# A minibinder against the CPEB2 RRM domain

An arginine, its long charged side chain projecting from a β-strand, was the most distinctive residue at the site studied here. The target was the RRM domain of cytoplasmic polyadenylation element-binding protein 2 from Caenorhabditis briggsae. All structures and outcomes below were model predictions, and none came from an experiment.

Target sequence: MVAFIGGVPRPLKAVELAHFFEQTYGNVVCVGIDIDNKFKYPRGSGRVAFSNYHAYVQAITDRYIVLDHEDIHKRVEIKPYFF

Starting minibinder, 68 residues: MSEETVDEFFEFILRVIRTFDEEESVREIERRAKEAFGDGVKFIREGNILEIFIPDVIPIFIRFKERR

Folding the sequences together gives this model.
Amino acid sequence: MVAFIGGVPRPLKAVELAHFFEQTYGNVVCVGIDIDNKFKYPRGSGRVAFSNYHAYVQAITDRYIVLDHEDIHKRVEIKPYFF
Amino acid sequence: MSEETVDEFFEFILRVIRTFDEEESVREIERRAKEAFGDGVKFIREGNILEIFIPDVIPIFIRFKERR
């Protein structure tokens, strides 16, 4: 139950992403911040794994949510991620 | 390495945390990370959280479930 997150603000750490999604939808087990292997820079995207299917479904159903952390106020996109 | 290797590691993490308790999960994840990415991998553990830093790849954050 993994969601792809687009538009992740560059200063945001993996733990902060996890905390935000957990507060919003439900328990988060694992998060990774993606790096563009070709350019070796953060791509502004990440992955969030939920432990609860309901939380996962709610997140991908919303599709967009405003990430609100300190002075960051930015809309992120939530899509299903498949291995 | 390729994104497939990172995807495989992420999938492995999810399988392990479903299968084992926290301490055994941490051991298996650290073992696999070193095998897949080498000695440059760093681990920071704090409480029920494990952070994994893989050189020139993604930082990974893992939060283990608390007891019921």

Each round mutated the current lead, meaning the best binder so far, and was compared with it. The starting design had no reliably predicted position on the target.

## Helix 1 and the binder's sheet

Round 1 introduced Val6Ile/Glu11Asp/Ile62Leu, and the complex was predicted to form about as readily as before. These conservative mutations in helix 1 and strand 3 altered side-chain size or branching while preserving charge. The binder still could not be placed with confidence, and the starting design remained the current lead.

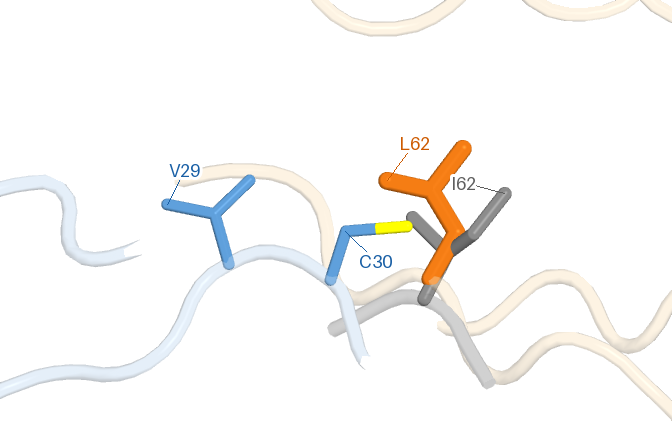
Ile62Leu is shown with the old side chain in gray, the new one in orange, and target Val29 and Cys30 in blue. Dashes in these pictures mark polar contacts in a single prediction; the discussion ignores those that don't recur across predictions.

With Asp7Ile/Leu14Met/Glu51Asn in round 2, binding was predicted to weaken. The mutations removed negative charges from helix 1 and strand 2 and made a helical hydrophobic side chain more flexible. There were no trustworthy contacts to explain the loss, and the set was dropped.

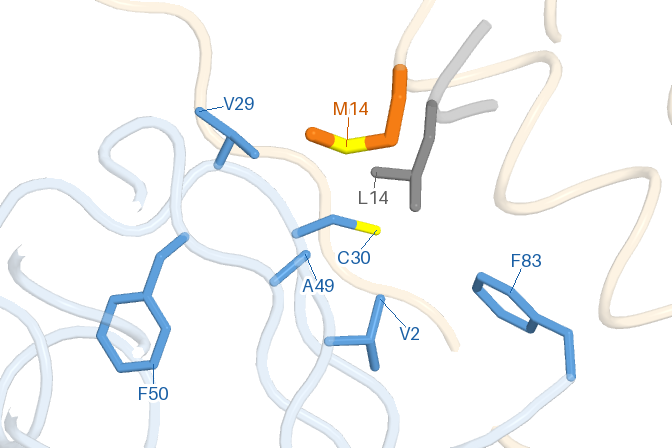
Leu14Met is shown with target Val2, Val29, Cys30 and Ala49.

For Glu51Phe/Ile60Gly/Arg63Gln in round 3, expected binding was weaker than the current lead's. Glycine tends to destabilize β-strands and may have loosened strand 3. The binder's placement remained uncertain, however, and any of the three discarded mutations could have been responsible.

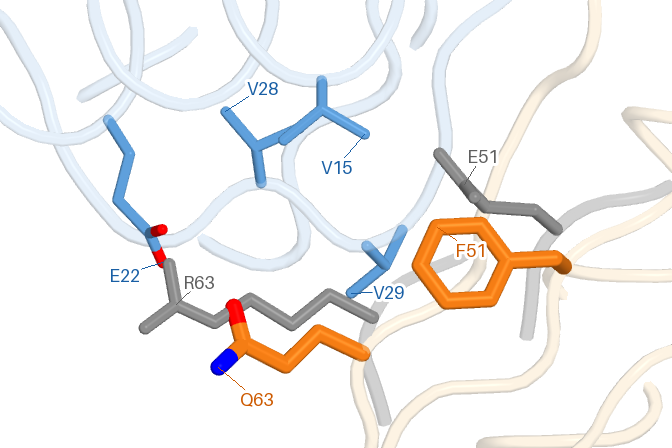
Arg63Gln and Glu51Phe are shown with target Val15, Glu22, Val28 and Val29.

Round 4 evaluated Met1Phe/Glu3Arg/Lys65Arg, and the predicted effect on binding was neutral. The binder's loop residues Phe1 and Arg65 found no lasting partner, while Arg3 in helix 1 sat near target Arg47, a potentially repulsive pairing. None was kept.

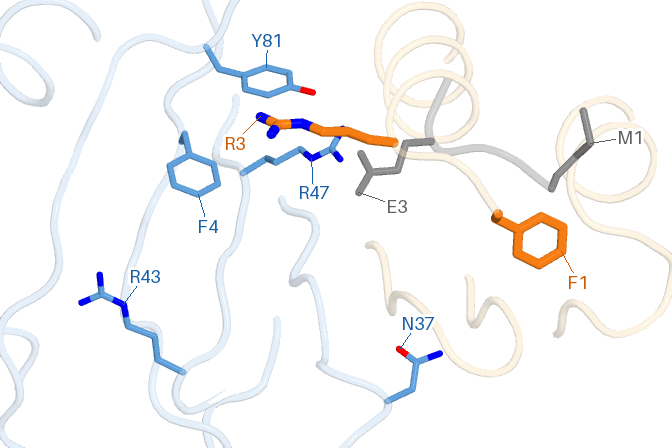
Glu3Arg and Met1Phe are shown with target Phe4, Arg43, Arg47 and Tyr81.

When the binder underwent Glu11Gln/Pro59Ala/Ile60Leu in round 5, its complex was predicted to form far more readily. The binder now had a defined position, with Ala59 in strand 3 hydrogen-bonded backbone to backbone with target Ile33. Proline lacks an amide hydrogen, so its removal plausibly allowed the strands to pair. Binder Gln11 also rested against target Phe83, and Leu60 grazed target Ala14, Cys30, Val31 and Gly32. No mutation was tested alone, and all three passed into the current lead.

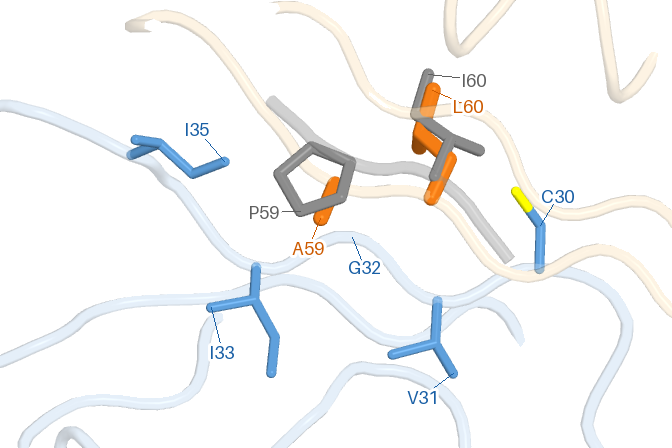
Pro59Ala and Ile60Leu are shown with target Cys30, Val31, Gly32 and Ile33.

## The contact face of helix 1

With Asp7Trp/Phe10Met/Ile54Ser in round 6, binding was predicted to weaken sharply. Binder Asp7 had formed a salt bridge with target Arg47 and a hydrogen bond to Tyr81, which tryptophan traded for packing against target Val2, Tyr81 and Phe83. Binder Phe10 had covered target Val2, Cys30, Arg47 and Ala49, whereas methionine reached only Arg47. Position 54 still just brushed target Ile35. Other helix contacts appeared, but Gln11 left target Phe83. Losing the ring at position 10 was one plausible cost, and the set was rejected.

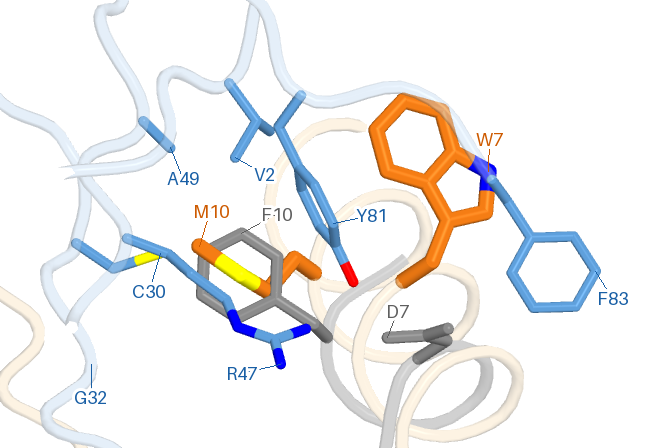
Phe10Met and Asp7Trp are shown with target Val2, Cys30, Arg47, Tyr81 and Phe83.

For Leu14Phe/Ile62Met in round 7, expected binding fell below the current lead's. Binder Leu14 had packed against target Ala49, but phenylalanine met Val29 instead. Met62 drew closer to target Cys30 and Ile58 gained target Ile33, yet Phe10 lost target Val2 and Ala49. The larger residue at 14 may have displaced its neighbor one turn away. Neither mutation was kept.

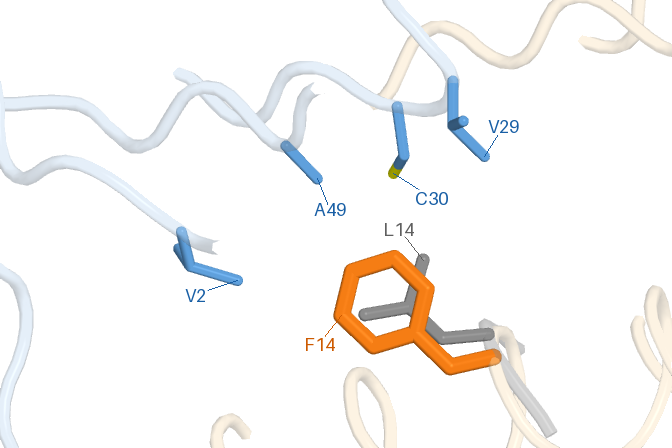
Leu14Phe is shown with target Val2, Val29, Cys30 and Ala49.

Round 8 assessed Asp7Gly/Leu14Ile, and the computed call was neutral. Isoleucine preserved the contact with target Ala49, and binder Phe10 gained target Val31. Glycine gave up the polar bonds to target Arg47 and Tyr81, suggesting that they were dispensable or that the packing compensated. The current lead stood.

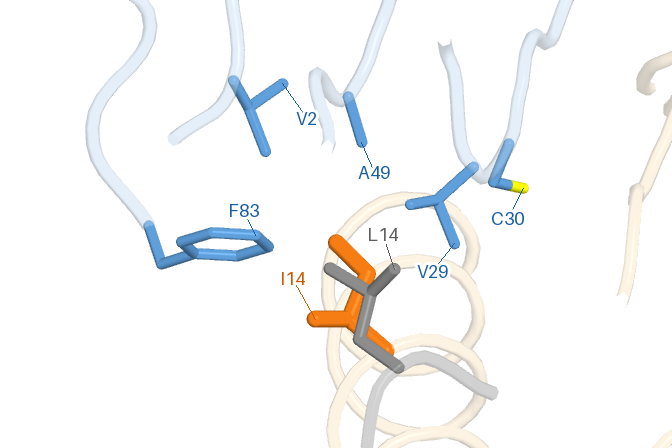
Leu14Ile is shown with target Val2, Val29, Cys30 and Ala49.

After Gln11Arg/Phe20Asn in round 9, the modelled complex formed about as readily. Arginine, like glutamine, has methylene groups that can lie against a ring, and it kept the contact with target Phe83. Binder Phe10 also reached that ring, while loop position 20 stayed out of the interface. The pair was not adopted.

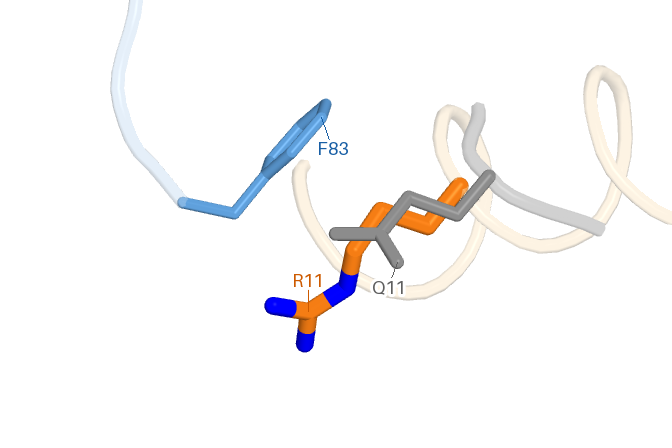
Gln11Arg is shown with target Phe83.

## Strand 3 and the neighboring helix

With Ile13Val/Arg63Lys in round 10, predicted binding stayed about the same. Lysine retained the positive charge, the salt bridge to target Glu22 and the backbone bond to Val29, and added a hydrogen bond to target Asn27. The shorter Val13 nearly lost touch with target Cys30. The current lead was unchanged.

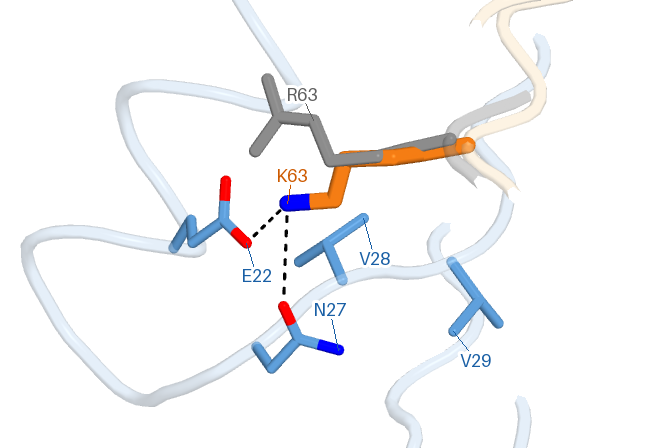
Arg63Lys is shown with target Glu22, Asn27 and Val29.

For Phe10Tyr/Leu60Met in round 11, expected binding was on par with the current lead's. Tyrosine kept a ring against target Cys30 and Arg47, exchanging Val2 and Ala49 for Phe83 and a hydrogen bond to the target's Gly32 backbone. Met60 remained as peripheral as leucine. Binder Phe53 gained target Ile35, while binder Ile13 and Leu14 lost their packing. The gains and losses apparently balanced, and neither mutation was retained.

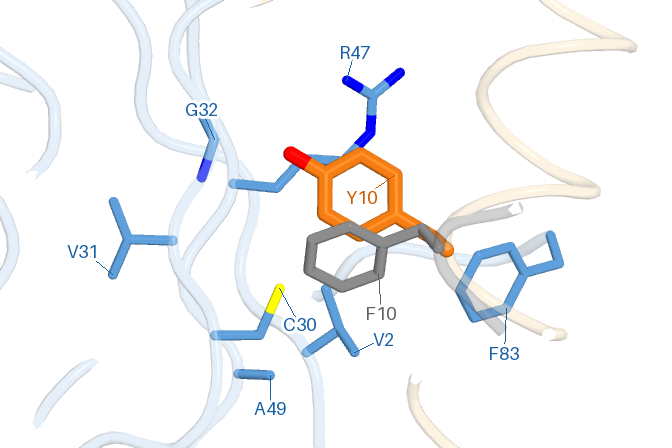
Phe10Tyr is shown with target Cys30, Gly32, Arg47 and Phe83.

Round 12 tested Asp56Pro/Phe61Arg, and the prediction was strongly unfavorable. Arg61 kept the backbone bond to target Val31 and the packing against Ala14 and Val15, but lost Ala18. In the loop, position 56 shifted its faint contacts from target Ile35 and Asn37 to Lys40. Despite new packing elsewhere, binder Val57 lost its backbone bond to target Ile35, and Ile58 left target Gly32. The rigid proline may have distorted the start of strand 3, although this round could not separate the mutations. Both were dropped.

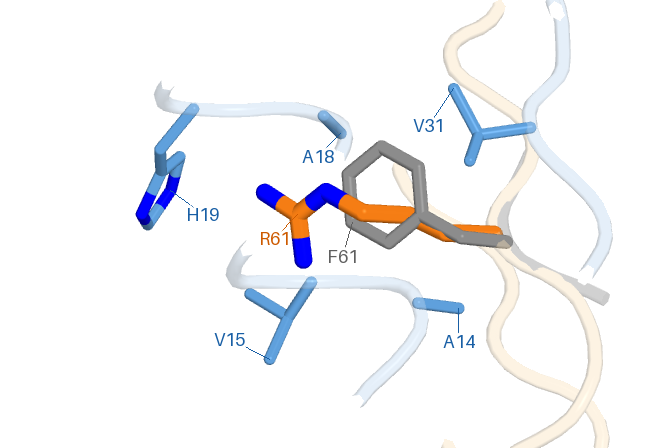
Phe61Arg is shown with target Ala14, Val15, Ala18 and Val31.

When the binder underwent Asp7Lys/Arg63Met in round 13, the complex was predicted to form about as readily. Both original salt bridges disappeared, but Lys7 lay against target Phe83 and Met63 preserved the backbone bond to target Val29. Binder Lys65 took over the bridge to target Glu22 and bonded to the target's Val28 backbone, perhaps offsetting the loss. The current lead stayed in place.

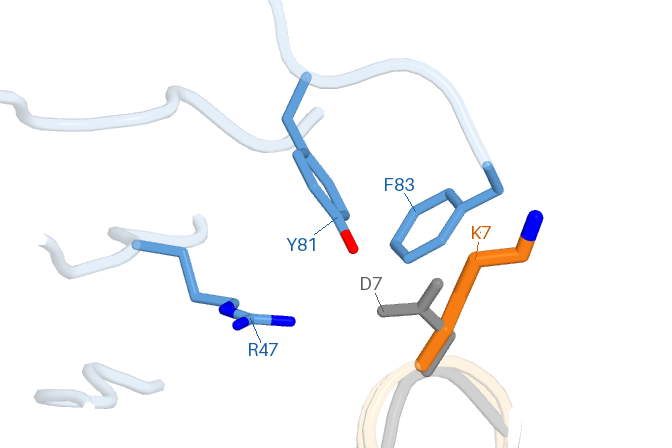
Asp7Lys is shown with target Arg47, Tyr81 and Phe83.

With Val57His/Ala59Leu in round 14, computed binding was essentially unchanged. The two positions kept their backbone bonds to target Ile35 and Ile33, respectively. Such bonds need no particular side chain, which probably explained the tolerance. Binder Phe53 and Ile58 gained packing while Ile13 lost it, and the pair was not carried forward.

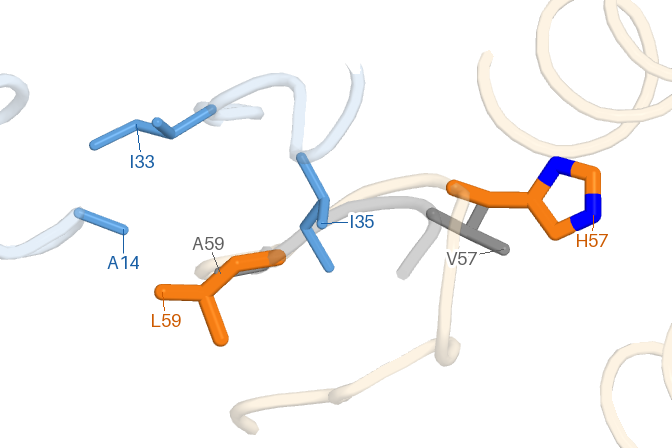
Ala59Leu and Val57His are shown with target Ala14, Ile33 and Ile35.

For Glu3Lys/Phe61Arg in round 15, expected binding was stronger than the current lead's. Arg61 again held target Ala14, Val15 and the Val31 backbone without reaching Ala18. Lys3 grazed target Tyr81, where glutamate had made no stable contact, and binder Ile13 left target Cys30. These contacts did not explain the gain, but the result pointed to proline as the likelier problem in round 12. Both mutations joined the current lead.

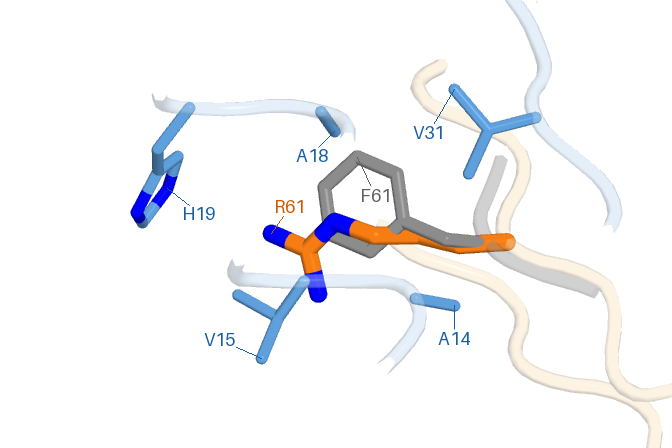
Phe61Arg is shown with target Ala14, Val15, Ala18, His19 and Val31.

## Along the length of helix 1

Round 16 evaluated Lys3Arg/Asp7Glu, and the predicted effect was unfavorable. Glu7 still lay against target Tyr81 but lost aspartate's hydrogen bond to it, the salt bridge to target Arg47 and the packing against Phe83. Arg3 made no persistent contact. Since variants with glycine or lysine at position 7 had been tolerated earlier, the missing bridge alone was an incomplete explanation. The pair was discarded.

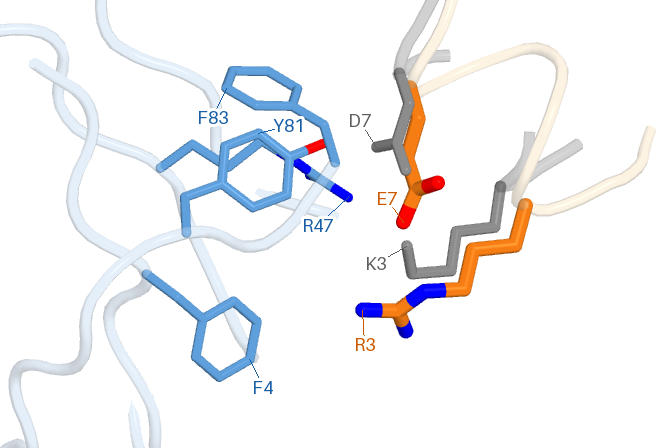
Asp7Glu and Lys3Arg are shown with target Arg47, Tyr81 and Phe83.

After Gln11Arg/Ile17Met in round 17, the complex was predicted to form less readily. Arg11 maintained the contact with target Phe83, as in the neutral round 9. Methionine, however, only skimmed target Val29, against which the branched Ile17 had packed. This made position 17 the likelier source of the loss, and neither mutation was kept.

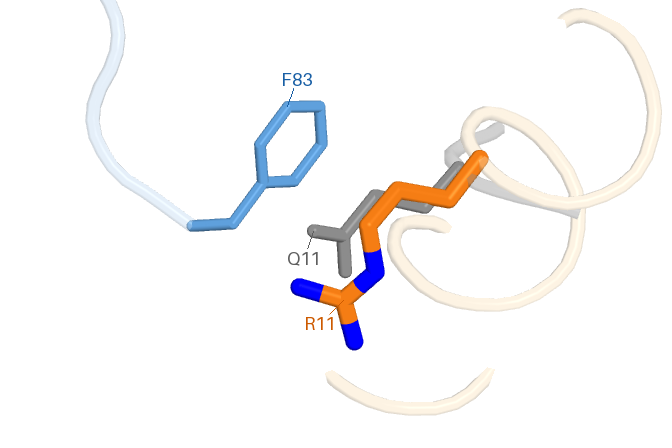
Gln11Arg is shown with target Phe83.

## The interface rim and strand 3

With Thr19Glu/Asp56Trp in round 18, binding was predicted to improve. Binder Asp56 had by now formed a hydrogen bond to target Asn37, which tryptophan exchanged for glancing contacts with Ile35 and Asp36 of the target. Position 19 in helix 1 had no regular target partner before or after. The contacts offered no clear reason for the gain. Both mutations entered the current lead.

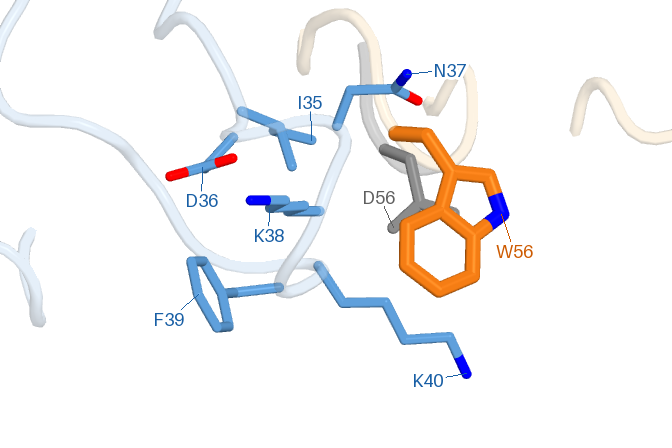
Asp56Trp is shown with target Ile35, Asp36 and Asn37.

For Met1Pro/Arg61Phe in round 19, expected binding roughly matched the current lead's. Restoring phenylalanine recovered target Ala18 and preserved the position's other contacts, while residue 1 remained uninvolved. This suggested that either a ring or arginine's hydrocarbon stem could cover target Ala14 and Val15, and cautioned against crediting arginine alone for round 15. The pair was not adopted.

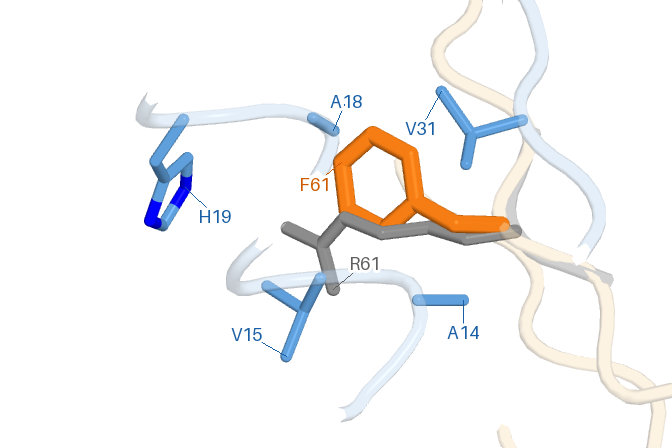
Arg61Phe is shown with target Ala14, Val15, Ala18 and Val31.

## The whole interface

The best design came from round 18 and carried Glu3Lys/Glu11Gln/Thr19Glu/Asp56Trp/Pro59Ala/Ile60Leu/Phe61Arg. Its interface was modelled with confidence, and its predicted binding was far better than the starting design's.

Final sequence: MSKETVDEFFQFILRVIREFDEEESVREIERRAKEAFGDGVKFIREGNILEIFIPWVIALRIRFKERR

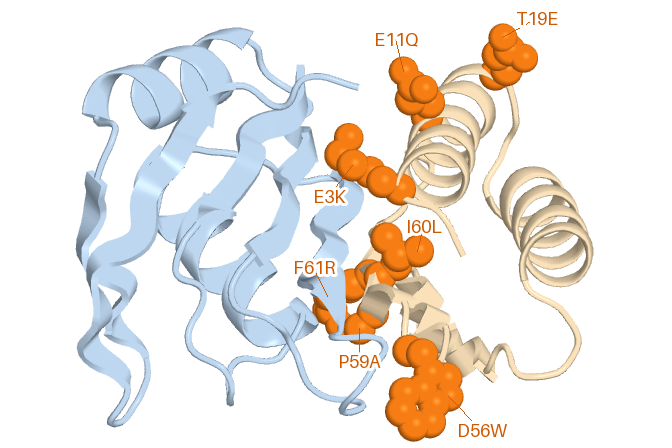
The final complex is shown with the target in pale blue, the binder in pale orange, and side chains that differ from the start as orange spheres.

The predictions favored a binder whose strand 3 paired with the target's sheet, with positions 57, 59, 61 and 63 bonded to the backbones of target Ile35, Ile33, Val31 and Val29. Side chains there could vary. Phenylalanine or arginine suited position 61, and a positive residue at 63 or 65 could meet target Glu22.

On helix 1, the predictions favored an aromatic ring at 10 over target Cys30 and Arg47, leucine or isoleucine at 14 against target Ala49, and isoleucine at 17 against target Val29. Glutamine at 11 suited target Phe83. Aspartate at 7 engaged target Arg47 and Tyr81, although it did not appear essential.

The main thing to avoid appeared to be proline at 56 or 59, where it could disrupt strand pairing. Tryptophan or glutamate at 7, methionine at 10 or 17, and phenylalanine at 14 also accompanied weaker predicted binding. Each came with other mutations, so these cautions remained inferences.